User: I have a target and a nanobody to improve against it. The target is a response regulator from Hyphomicrobiales, shown here at least in part: MNTMPLNGLHVLVLEDEFLIAMDVEDLCREQGAASVSIVRNFNDLRAFADVRIDAAVLDVMLSGTPTFDFAKELREQNVPFVFATGHADDAQMFSEFSGVEVVGKPFAGPDLIRALEAAIASSRDIRLHSSP
The starting nanobody is: QVQLQESGGGLVQAGGSLRLSCTASGRISSQYAMGWFRQAPGKDREFVAAIGWSDGRTDNAGSVKGRFTISRDNAKNTVYLQMNSLKPEDTAVYYCAAAFMIFIKRPGTIRYWGQGTQVTVSS

The two are predicted to dock like this:
């Protein structure tokens, strides 16, 4: 019985805007996340190499560097993720990410949490069909 | 696309030194780290050291801190592991590894593995 959507999960957040990162962290912790790791630039990623990552929230840009190559790696590692961005209406920008949840900024907290839940559920379905 | 070739393993007396090399065939992403794992008989692979491909920052497992130094030569697509003050407990097969920096410390998330090179430290 899981009473919180993110109970026990380790969430990675790529976001360089301080207040937005704080809001996402608070939302995830309120929903039961065991940890929230905030990354404000790619050079800081190594600090979280010891941390299990169960899901991720990505802005499309992190301190001037696009996150799309990292998103492709998360897909390869079967780590569910969502985009949270001011560019949610740009369908061409996300053309390589069909089926990936994209949440527009500004977002309501429940919308972000629902997107994360959907991403987690989709990853579980992929694992069931591709498991040897 | 990336293949990793280790060299430099061998037999060495306790207290001695050895230098391992790992050369990558193909392009290494700037967001990758390269590093080393080792596996002693009957044990799981364990993280030894890693270096960020672009930023050159290093991380070492506590058990080898101060004794092993990882370095890189981007022009040669090569990382090195200088192993000093070797102990019999360092005996293992050493594997070169490459992955995104966040994934470099866990064996299950490594993208590319080398074939491994044996290091044996005699007492």
């Amino acid at each position: 019985m899981n009473t919180m959507p993110l109970n026990g999960l380790h969430v990675l957040v790529l976001e360089d805007e301080f207040l937005i990162a704080m809001d996402v962290e608070d939302l995830c912790r309120e929903q039961g996340a065991a940890s929230v790791s905030i990354v404000r630039n790619f050079n800081d990623l190594r600090a979280f190499a010891d941390v299990r990552i169960d899901a991720a929230v990505l802005d499309v840009m992190l301190s001037g560097t696009p996150t799309f190559d990292f998103a492709k790696e998360l897909r390869e590692q079967n780590v569910p993720f969502v985009f949270a961005t001011g560019h949610a209406d740009d369908a061409q920008m996300f053309s390589e990410f069909s089926g990936v949840e994209v949440v527009g900024k500004p977002f309501a907290g429940p919308d972000l949490i629902r997107a994360l839940e959907a991403a987690i559920a989709s990853s579980r379905d992929i694992r069931l069909h591709s498991s040897p | 696309q990336v293949q990793l070739q280790e060299s430099g393993g061998g037999l060495v007396q306790a207290g001695g030194s050895l230098r391992l090399s790992c050369t990558a065939s193909g392009r290494i992403s700037s967001q990758y780290a390269m590093g080393w794992f080792r596996q002693a008989p009957g044990k799981d692979r364990e993280f030894v050291a890693a270096i960020g491909w672009s930023d050159g920052r290093t991380d070492n497992a506590g058990s080898v801190k101060g004794r092993f130094t990882i370095s890189r030569d981007n022009a040669k697509n090569t990382v090195y592991l200088q192993m000093n003050s070797l102990k019999p407990e360092d005996t293992a097969v050493y594997y070169c590894a490459a992955a995104f920096m966040i994934f470099i410390k866990r064996p299950g998330t490594i993208r590319y593995w080398g074939q491994g090179t044996q290091v044996t430290v005699s007492s």
Which part of the target does the nanobody face, and how does it hold on?

Advisor: The target is a CheY-like receiver domain, the kind of signaling module that is switched by phosphorylation of an aspartate. The site combines helix residues (Phe42, Asp44, Leu45, Arg46, Phe70, Glu73, Glu76, Gln77), the loop from Ala47 to Ile53, and Leu12 on a strand. It is a greasy patch with charges around it: Arg46 is positive, while Asp50, Glu73 and Glu76 are negative.

In the starting model, the binder's CDR3 does most of the work. Its Ile102 sits among the target's Leu12, Leu45, Phe48, Ile53 and Phe70, with Phe100 and Phe103 close by. Binder Lys105 and Arg111 form salt bridges with target Asp50 and Glu73. From CDR2, Asp55 pairs with target Arg46, and Arg57 brings a like charge near that same arginine.

The structures and the outcomes are both computed: they reflect modelled interfaces, not measured binding. Binder numbers simply count along the chain.

User: Take Ile102Trp in CDR3 first. What does a much larger side chain do there?

Advisor: Ile102Trp is predicted to bind more weakly than the reference, which stays the starting design. Ile102 touches five greasy target residues, from Leu12 to Phe70, and the model gives no trustworthy placement for the tryptophan. Perhaps the bulkier ring system does not fit where isoleucine did.

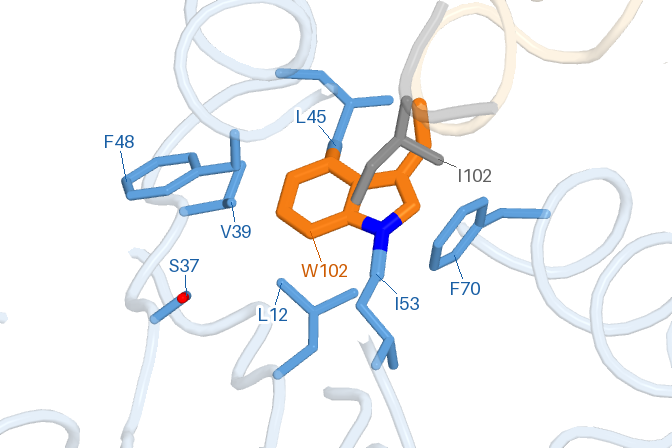
Close-up of Ile102Trp, with the old side chain in gray, the new one in orange and target residues including Leu12, Leu45, Phe48 and Phe70 in blue. These views use one predicted model apiece and draw its polar contacts as dashes; the text follows the consensus of the predictions, so the two can differ.

User: Next is Gly52Arg in CDR2, which puts a long, charged side chain where there was none. How does it fare?

Advisor: It makes little difference: Gly52Arg is predicted to bind about as tightly as the reference, which is kept. Gly52 only grazes target Arg46. The new arginine's side chain hydrogen-bonds to the backbone of target Phe42 and Asn43, but the whole pose shifts. Ala50 and Asp59 of the binder gain contact with target Phe48, while Ile102 loses its contact there and Lys105 loses Ala49. The gains and losses may roughly cancel.

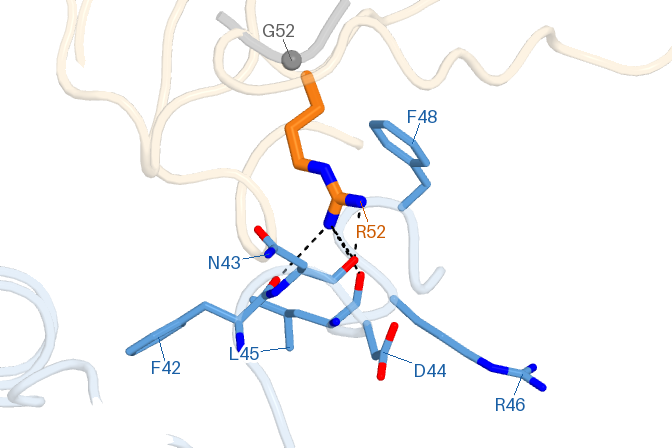
Close-up of Gly52Arg near target residues Phe42, Asn43 and Arg46.

User: The following round makes two mutations together in CDR3, Phe103Leu and Thr109Ser. What happens?

Advisor: The pair is predicted to bind more weakly, so the reference does not change. Phe103 lies against target Glu73, Leu74 and Gln77, and the backbone of Thr109 hydrogen-bonds to Gln77. Neither replacement is placed with confidence. Leucine lacks phenylalanine's flat aromatic ring, which may matter, but this round cannot separate the two mutations.

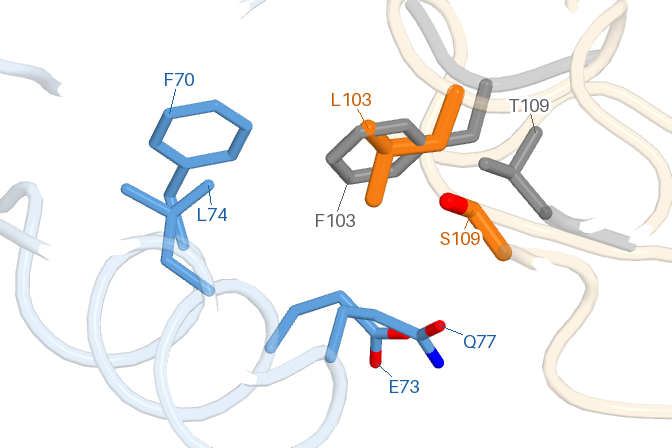
Close-up of Phe103Leu and Thr109Ser beside target residues Phe70, Glu73, Leu74 and Gln77.

User: What about Lys105Phe, which trades a positive charge for an aromatic ring?

Advisor: Lys105Phe is predicted to bind about equally well, and the reference stands. Lys105 rests on target Ala49 and forms a salt bridge with Asp50. Phenylalanine keeps the first contact and cannot make the second. Elsewhere, binder Asp59 gains a salt bridge with target Arg46, and Arg111 now touches Glu76. Those gains may offset the lost charge pair.

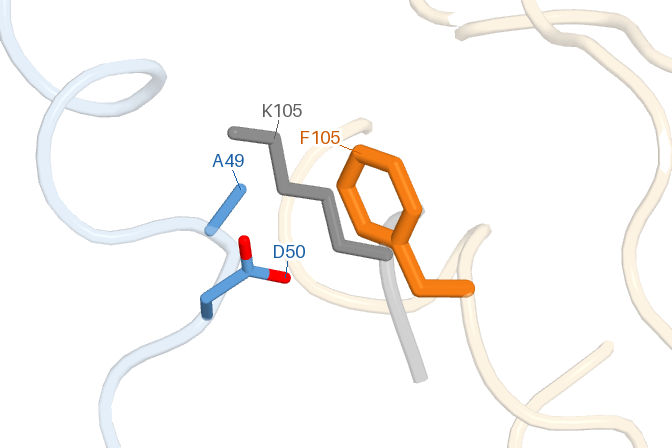
Close-up of Lys105Phe facing target residues Ala49 and Asp50.

User: And Lys105Tyr at the same position, where the ring carries a hydroxyl?

Advisor: Again there is no real change: Lys105Tyr is predicted to be level with the reference, which is retained. Tyrosine also keeps Ala49 and gives up the salt bridge with Asp50. This time binder Tyr32 gains a hydrogen bond to target Glu73, while Phe103 loses its contact with that residue. Taken with the phenylalanine result, this suggests that the Lys105 charge pair is not essential in this version of the binder.

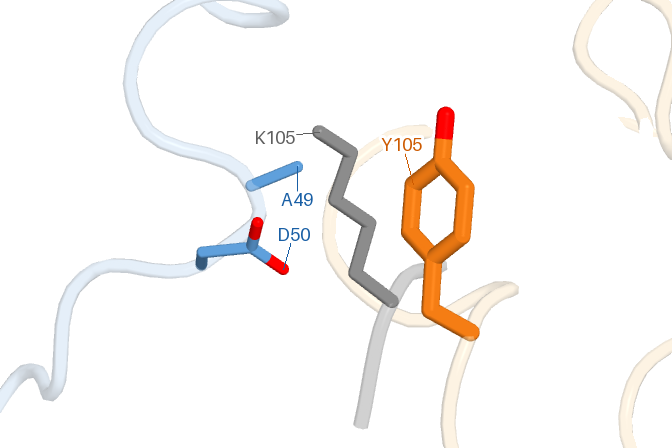
Close-up of Lys105Tyr facing target residues Ala49 and Asp50.

User: Now Phe100Arg, also in CDR3. Does a positive charge suit that spot?

Advisor: Apparently not: Phe100Arg is predicted to bind more weakly, and the reference remains as it was. Phe100 lies against target Phe70 and Glu73. An arginine might have been expected to pair with Glu73, yet the model finds no dependable position for it. The likely cost is the aromatic, greasy surface that met Phe70.

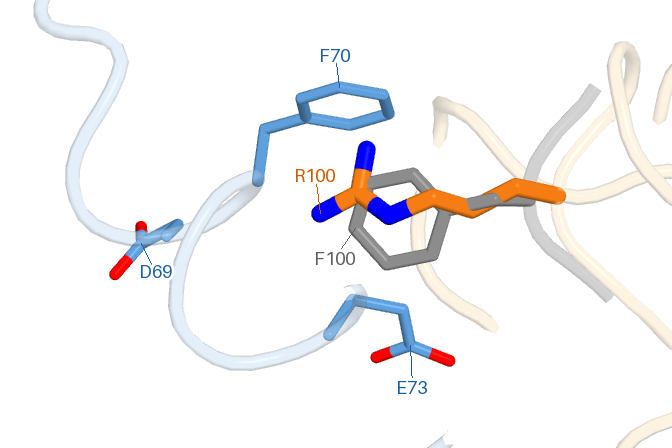
Close-up of Phe100Arg near target residues Asp69, Phe70 and Glu73.

User: Thr109Gln comes next, a longer polar side chain on its own. What is the effect?

Advisor: Thr109Gln is predicted to bind about as tightly as before, so the reference is unchanged. The key contact at Thr109 is a hydrogen bond from its backbone to target Gln77, and it survives the mutation. The glutamine side chain also touches Gln77, while binder Phe103 loses Leu74. A contact made by the backbone can plausibly tolerate a change of side chain.

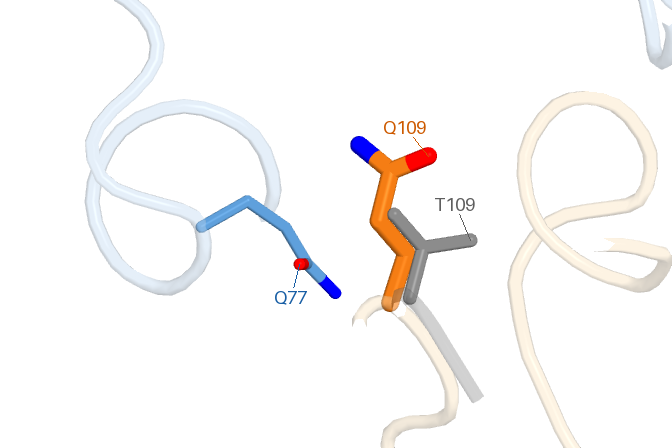
Close-up of Thr109Gln beside target residue Gln77.

User: In CDR2, Asp55Ser removes a negative charge. Where does that leave the design?

Advisor: Asp55Ser is predicted to bind more tightly, and it becomes the new reference. That is surprising from the contacts at this position, because Asp55 loses its salt bridge with target Arg46 and Ser55 merely touches Asn43. CDR3 rearranges too: Ile102 reaches Ala47, Phe103 reaches Phe70 and Arg106 reaches Asp50, while the Lys105 salt bridge and the Thr109 hydrogen bond disappear. The better CDR3 contacts may compensate, but the contact list does not settle it.

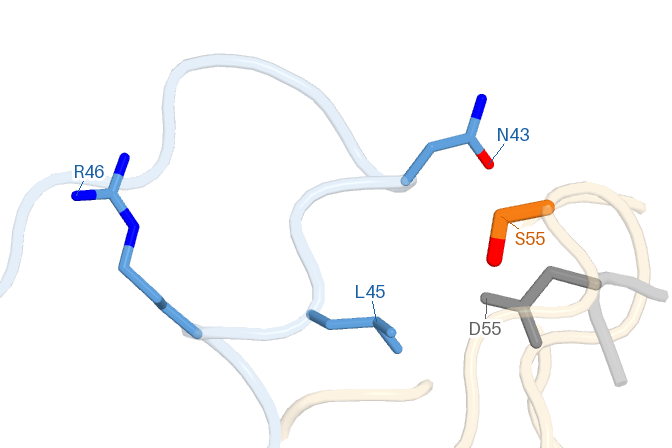
Close-up of Asp55Ser near target residues Asn43, Leu45 and Arg46.

User: With Ser55 in place, try Arg106Pro in CDR3. What does losing that arginine do?

Advisor: Arg106Pro is predicted to bind more weakly, and the Ser55 design stays the reference. Arg106 forms a salt bridge with target Asp50, and its side chain hydrogen-bonds to the backbone of Val51. Proline only grazes both residues. Binder Arg111 does gain a salt bridge with Glu73, but that does not rescue the prediction. Proline has no charge to offer Asp50, which is a likely part of the loss.

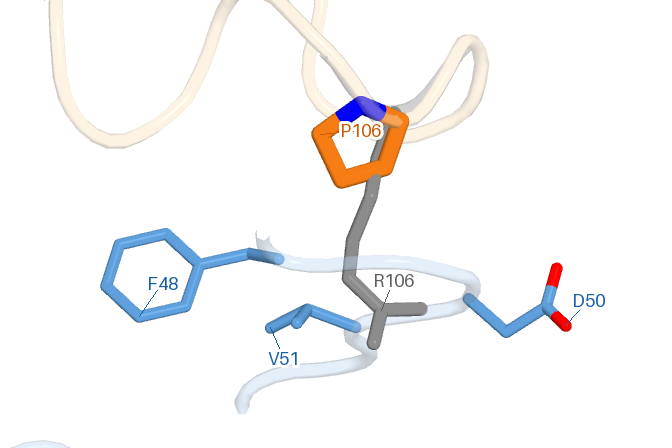
Close-up of Arg106Pro by target residues Phe48, Asp50 and Val51, with the old binder laid onto the new pose.

User: Then Met101Gly, which strips a CDR3 side chain away entirely. How does that turn out?

Advisor: Met101Gly is predicted to bind more tightly, and it joins Ser55 in the reference. Met101 touches target Phe42, Asn43 and Phe48, whereas Gly101 only brushes Ala47 and Phe48. In exchange, the neighboring Phe100 gains contact with Phe42. One reading is that the small glycine makes room for that aromatic ring.

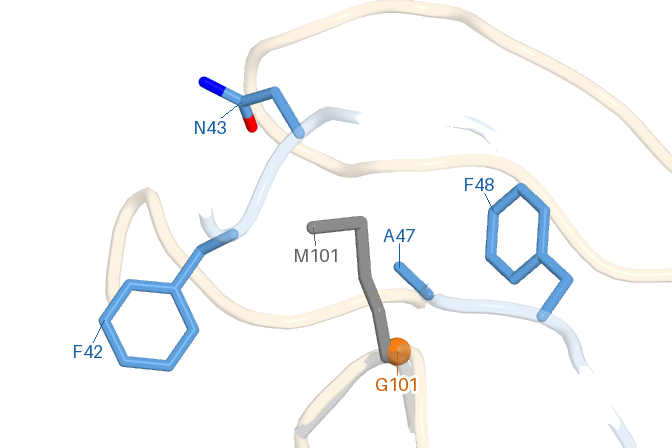
Close-up of Met101Gly near target residues Phe42, Asn43, Ala47 and Phe48.

User: The next round combines Arg57Ser in CDR2 with Phe100Tyr in CDR3. What is the outcome?

Advisor: Together they are predicted to bind more tightly, and both are carried into the reference. Arg57 touches target Asn43 and its side chain hydrogen-bonds to the backbone there; Ser57 barely meets Phe48. Tyr100 keeps Phe70 and Glu73, gains Leu45, and gives up Phe42 and Asp69. Binder Gln31 now hydrogen-bonds to Arg46, and Gly101 forms a backbone-to-backbone hydrogen bond with Leu45. Removing a positive charge near Arg46 may help, but the round does not show which mutation deserves the credit.

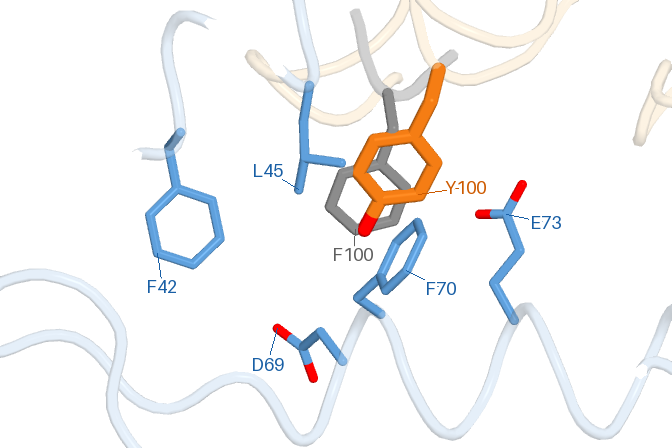
Close-up of Phe100Tyr near target residues Phe42, Leu45, Asp69, Phe70 and Glu73.

User: Another pair: Gly101Met, which restores the original residue, and Thr109Pro. How do they do?

Advisor: This pair is predicted to bind far more weakly, so the reference holds. Gly101 has its backbone hydrogen bond with target Leu45, and Thr109 has one with Gln77. Neither new residue is placed reliably. Proline restricts the backbone, which may upset the contact at 109, but the damage cannot be divided between the two mutations.

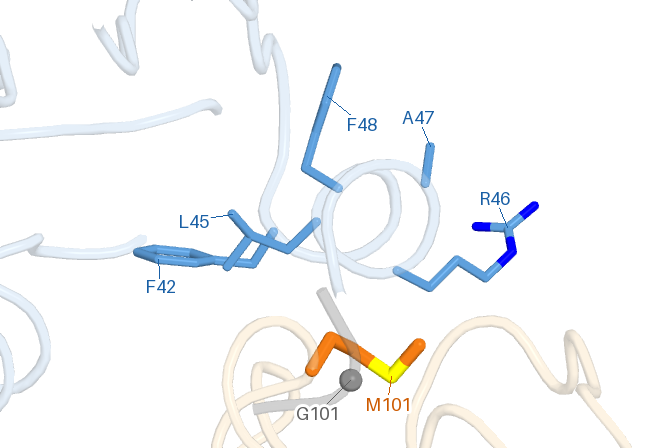
Close-up of Gly101Met near target residues Phe42, Leu45, Arg46, Ala47 and Phe48.

User: What about Tyr100Arg, which tests arginine at 100 again, now in the improved design?

Advisor: Tyr100Arg is predicted to bind far more weakly, and the reference is untouched. Tyr100 lies against target Leu45, Phe70 and Glu73, while the arginine has no position the model can trust. As with the earlier arginine, a charged chain seems a poor stand-in for an aromatic ring beside Leu45 and Phe70.

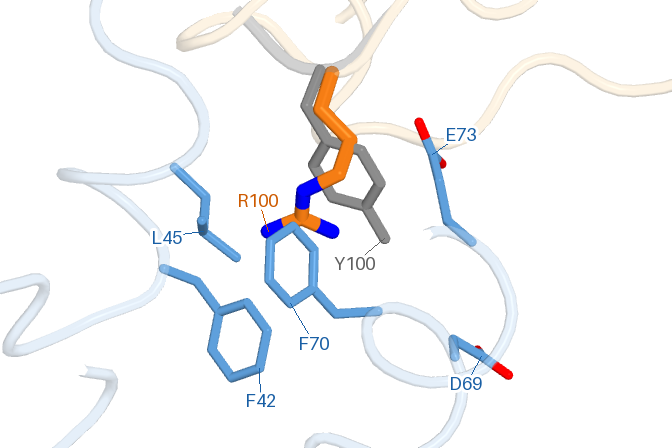
Close-up of Tyr100Arg by target residues including Leu45, Phe70 and Glu73, with the variant laid onto the earlier design's pose.

User: Lys105Val puts a small greasy side chain at 105. Does it behave like the aromatic residues did there?

Advisor: No: Lys105Val is predicted to bind far more weakly, so Lys105 stays in the reference. The local contacts do not explain such a large drop, since both lysine and valine only skim the target's loop around Phe48 and Ala49. The pose shifts, though, and binder Gln31 loses its hydrogen bond to Arg46 while Tyr32 loses contact with Glu73. The aromatic swaps were also made in an earlier design, so the comparison is not a clean one.

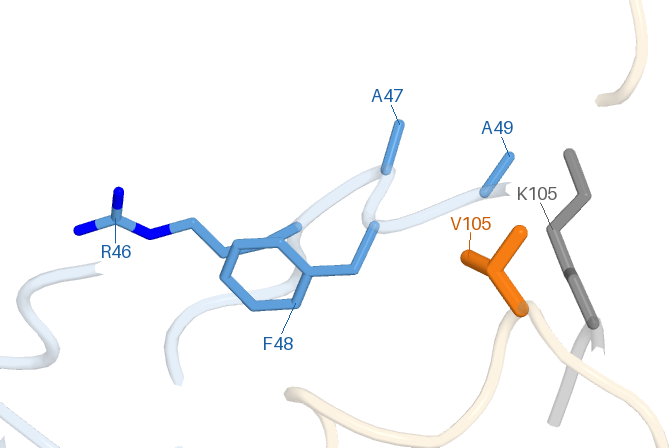
Close-up of Lys105Val near target residues Arg46, Ala47, Phe48 and Ala49.

User: And Gly101Tyr, a large aromatic in place of glycine, with nothing else altered?

Advisor: Gly101Tyr is predicted to bind far more weakly, and the reference keeps its glycine. Tyr101 actually touches more of the target, meeting Phe42, Asp44 and Leu45. However, the backbone hydrogen bond between Gly101 and Leu45 is gone, the pose shifts, and Gln31 loses Arg46. The bulk probably disturbs the arrangement that glycine allows, so extra contact here is no sign of a better fit.

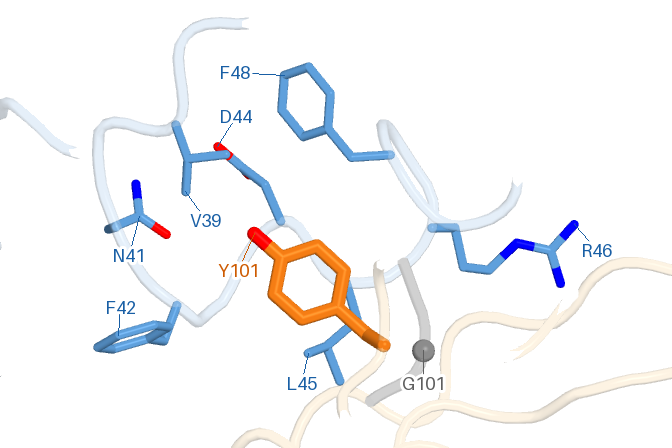
Close-up of Gly101Tyr near target residues including Phe42, Asp44, Leu45 and Arg46.

User: Back to CDR2 for Asp59Phe. Does a greasy ring work better than an acid there?

Advisor: Asp59Phe is predicted to bind more weakly, leaving the reference as it is. Asp59 rests against target Phe48, but the new phenylalanine barely meets Leu45 and Arg46. The pose shifts as well: Ala50 loses Phe48, and Gln31 loses Arg46. The larger ring may simply not fit in the space that aspartate occupies.

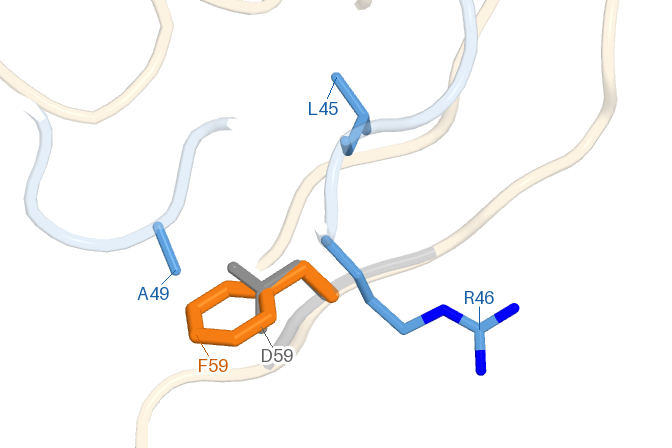
Close-up of Asp59Phe near target residues Leu45, Arg46 and Ala49, with the old binder laid onto the new pose.

User: Now Ser29Asn in CDR1, exchanging one small polar residue for a slightly larger one. What is the result?

Advisor: Ser29Asn is predicted to bind more tightly, and it enters the reference. Neither serine nor asparagine has a steady contact with the target, so the gain has no direct explanation. Farther away, binder Arg106 swaps its salt bridge with Asp50 for a side-chain hydrogen bond to that residue's backbone, and Arg111 stops touching Glu76's side chain by simple packing. These shifts do not clearly account for the result.

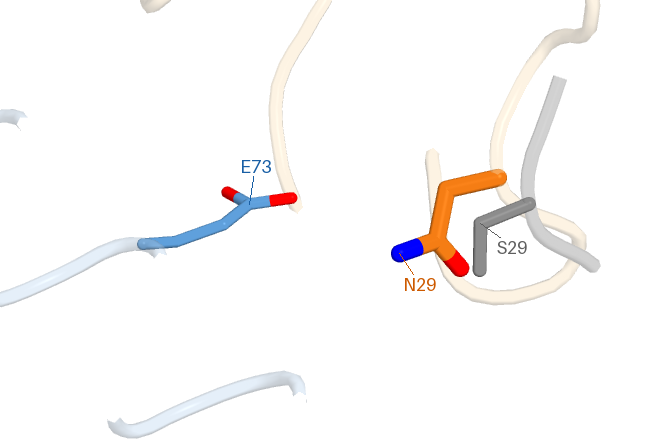
Close-up of Ser29Asn, with target residue Glu73 shown.

User: Which design is best overall, and what does it carry?

Advisor: The best is this latest reference, with Ser29Asn, Asp55Ser, Arg57Ser, Phe100Tyr and Met101Gly. It is predicted to bind far more tightly than the start, though the model is only moderately confident in its interface. The sequence is: QVQLQESGGGLVQAGGSLRLSCTASGRINSQYAMGWFRQAPGKDREFVAAIGWSSGSTDNAGSVKGRFTISRDNAKNTVYLQMNSLKPEDTAVYYCAAAYGIFIKRPGTIRYWGQGTQVTVSS

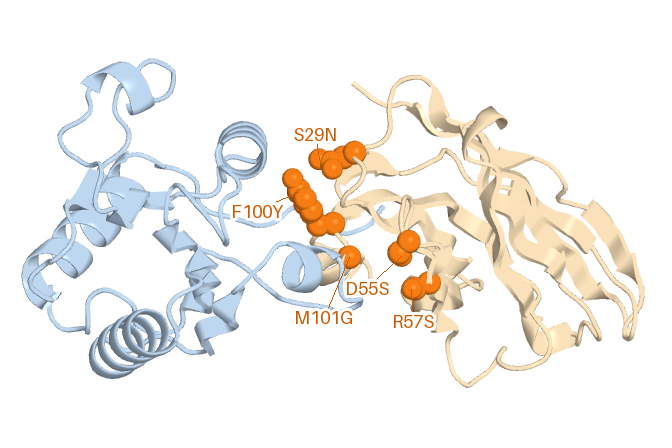
The whole complex, with the target in pale blue, the binder in pale orange and the side chains that differ from the start as orange spheres.

User: So what does this target want from a binder?

Advisor: The predictions favor a CDR3 that covers the greasy patch without crowding it. Position 100 wants an aromatic: phenylalanine and tyrosine both serve, while arginine fails in two different designs. Position 101 wants glycine, whose backbone can bond to target Leu45; tyrosine alone is much worse, and methionine was worse both in the original comparison and when restored alongside Thr109Pro. Isoleucine suits 102 better than tryptophan. Phenylalanine at 103 looks useful, but leucine was tried only with a second mutation.

Around the patch, an arginine at 106 suits target Asp50, and proline there is unfavorable. Lysine at 105 is a sensible default: aromatics matched it early on, but valine did badly later. At 109, the backbone contact with Gln77 tolerates glutamine, while serine and proline were tested only in losing pairs.

In CDR2, serine at 55 is favored over aspartate despite the lost salt bridge, and aspartate at 59 over phenylalanine. Serine at 57 arrived with Tyr100, so its own value is open. Arginine at 52 brought no net gain. In CDR1, Gln31 and Tyr32 can reach Arg46 and Glu73, and asparagine at 29 is favored for reasons the contacts do not reveal.

Above all, avoid bulk at 101 and 102, avoid replacing the aromatic at 100 with a charge, and do not judge a mutation by its number of contacts or salt bridges alone. These are computed preferences, and only an experiment could show whether any of these designs binds.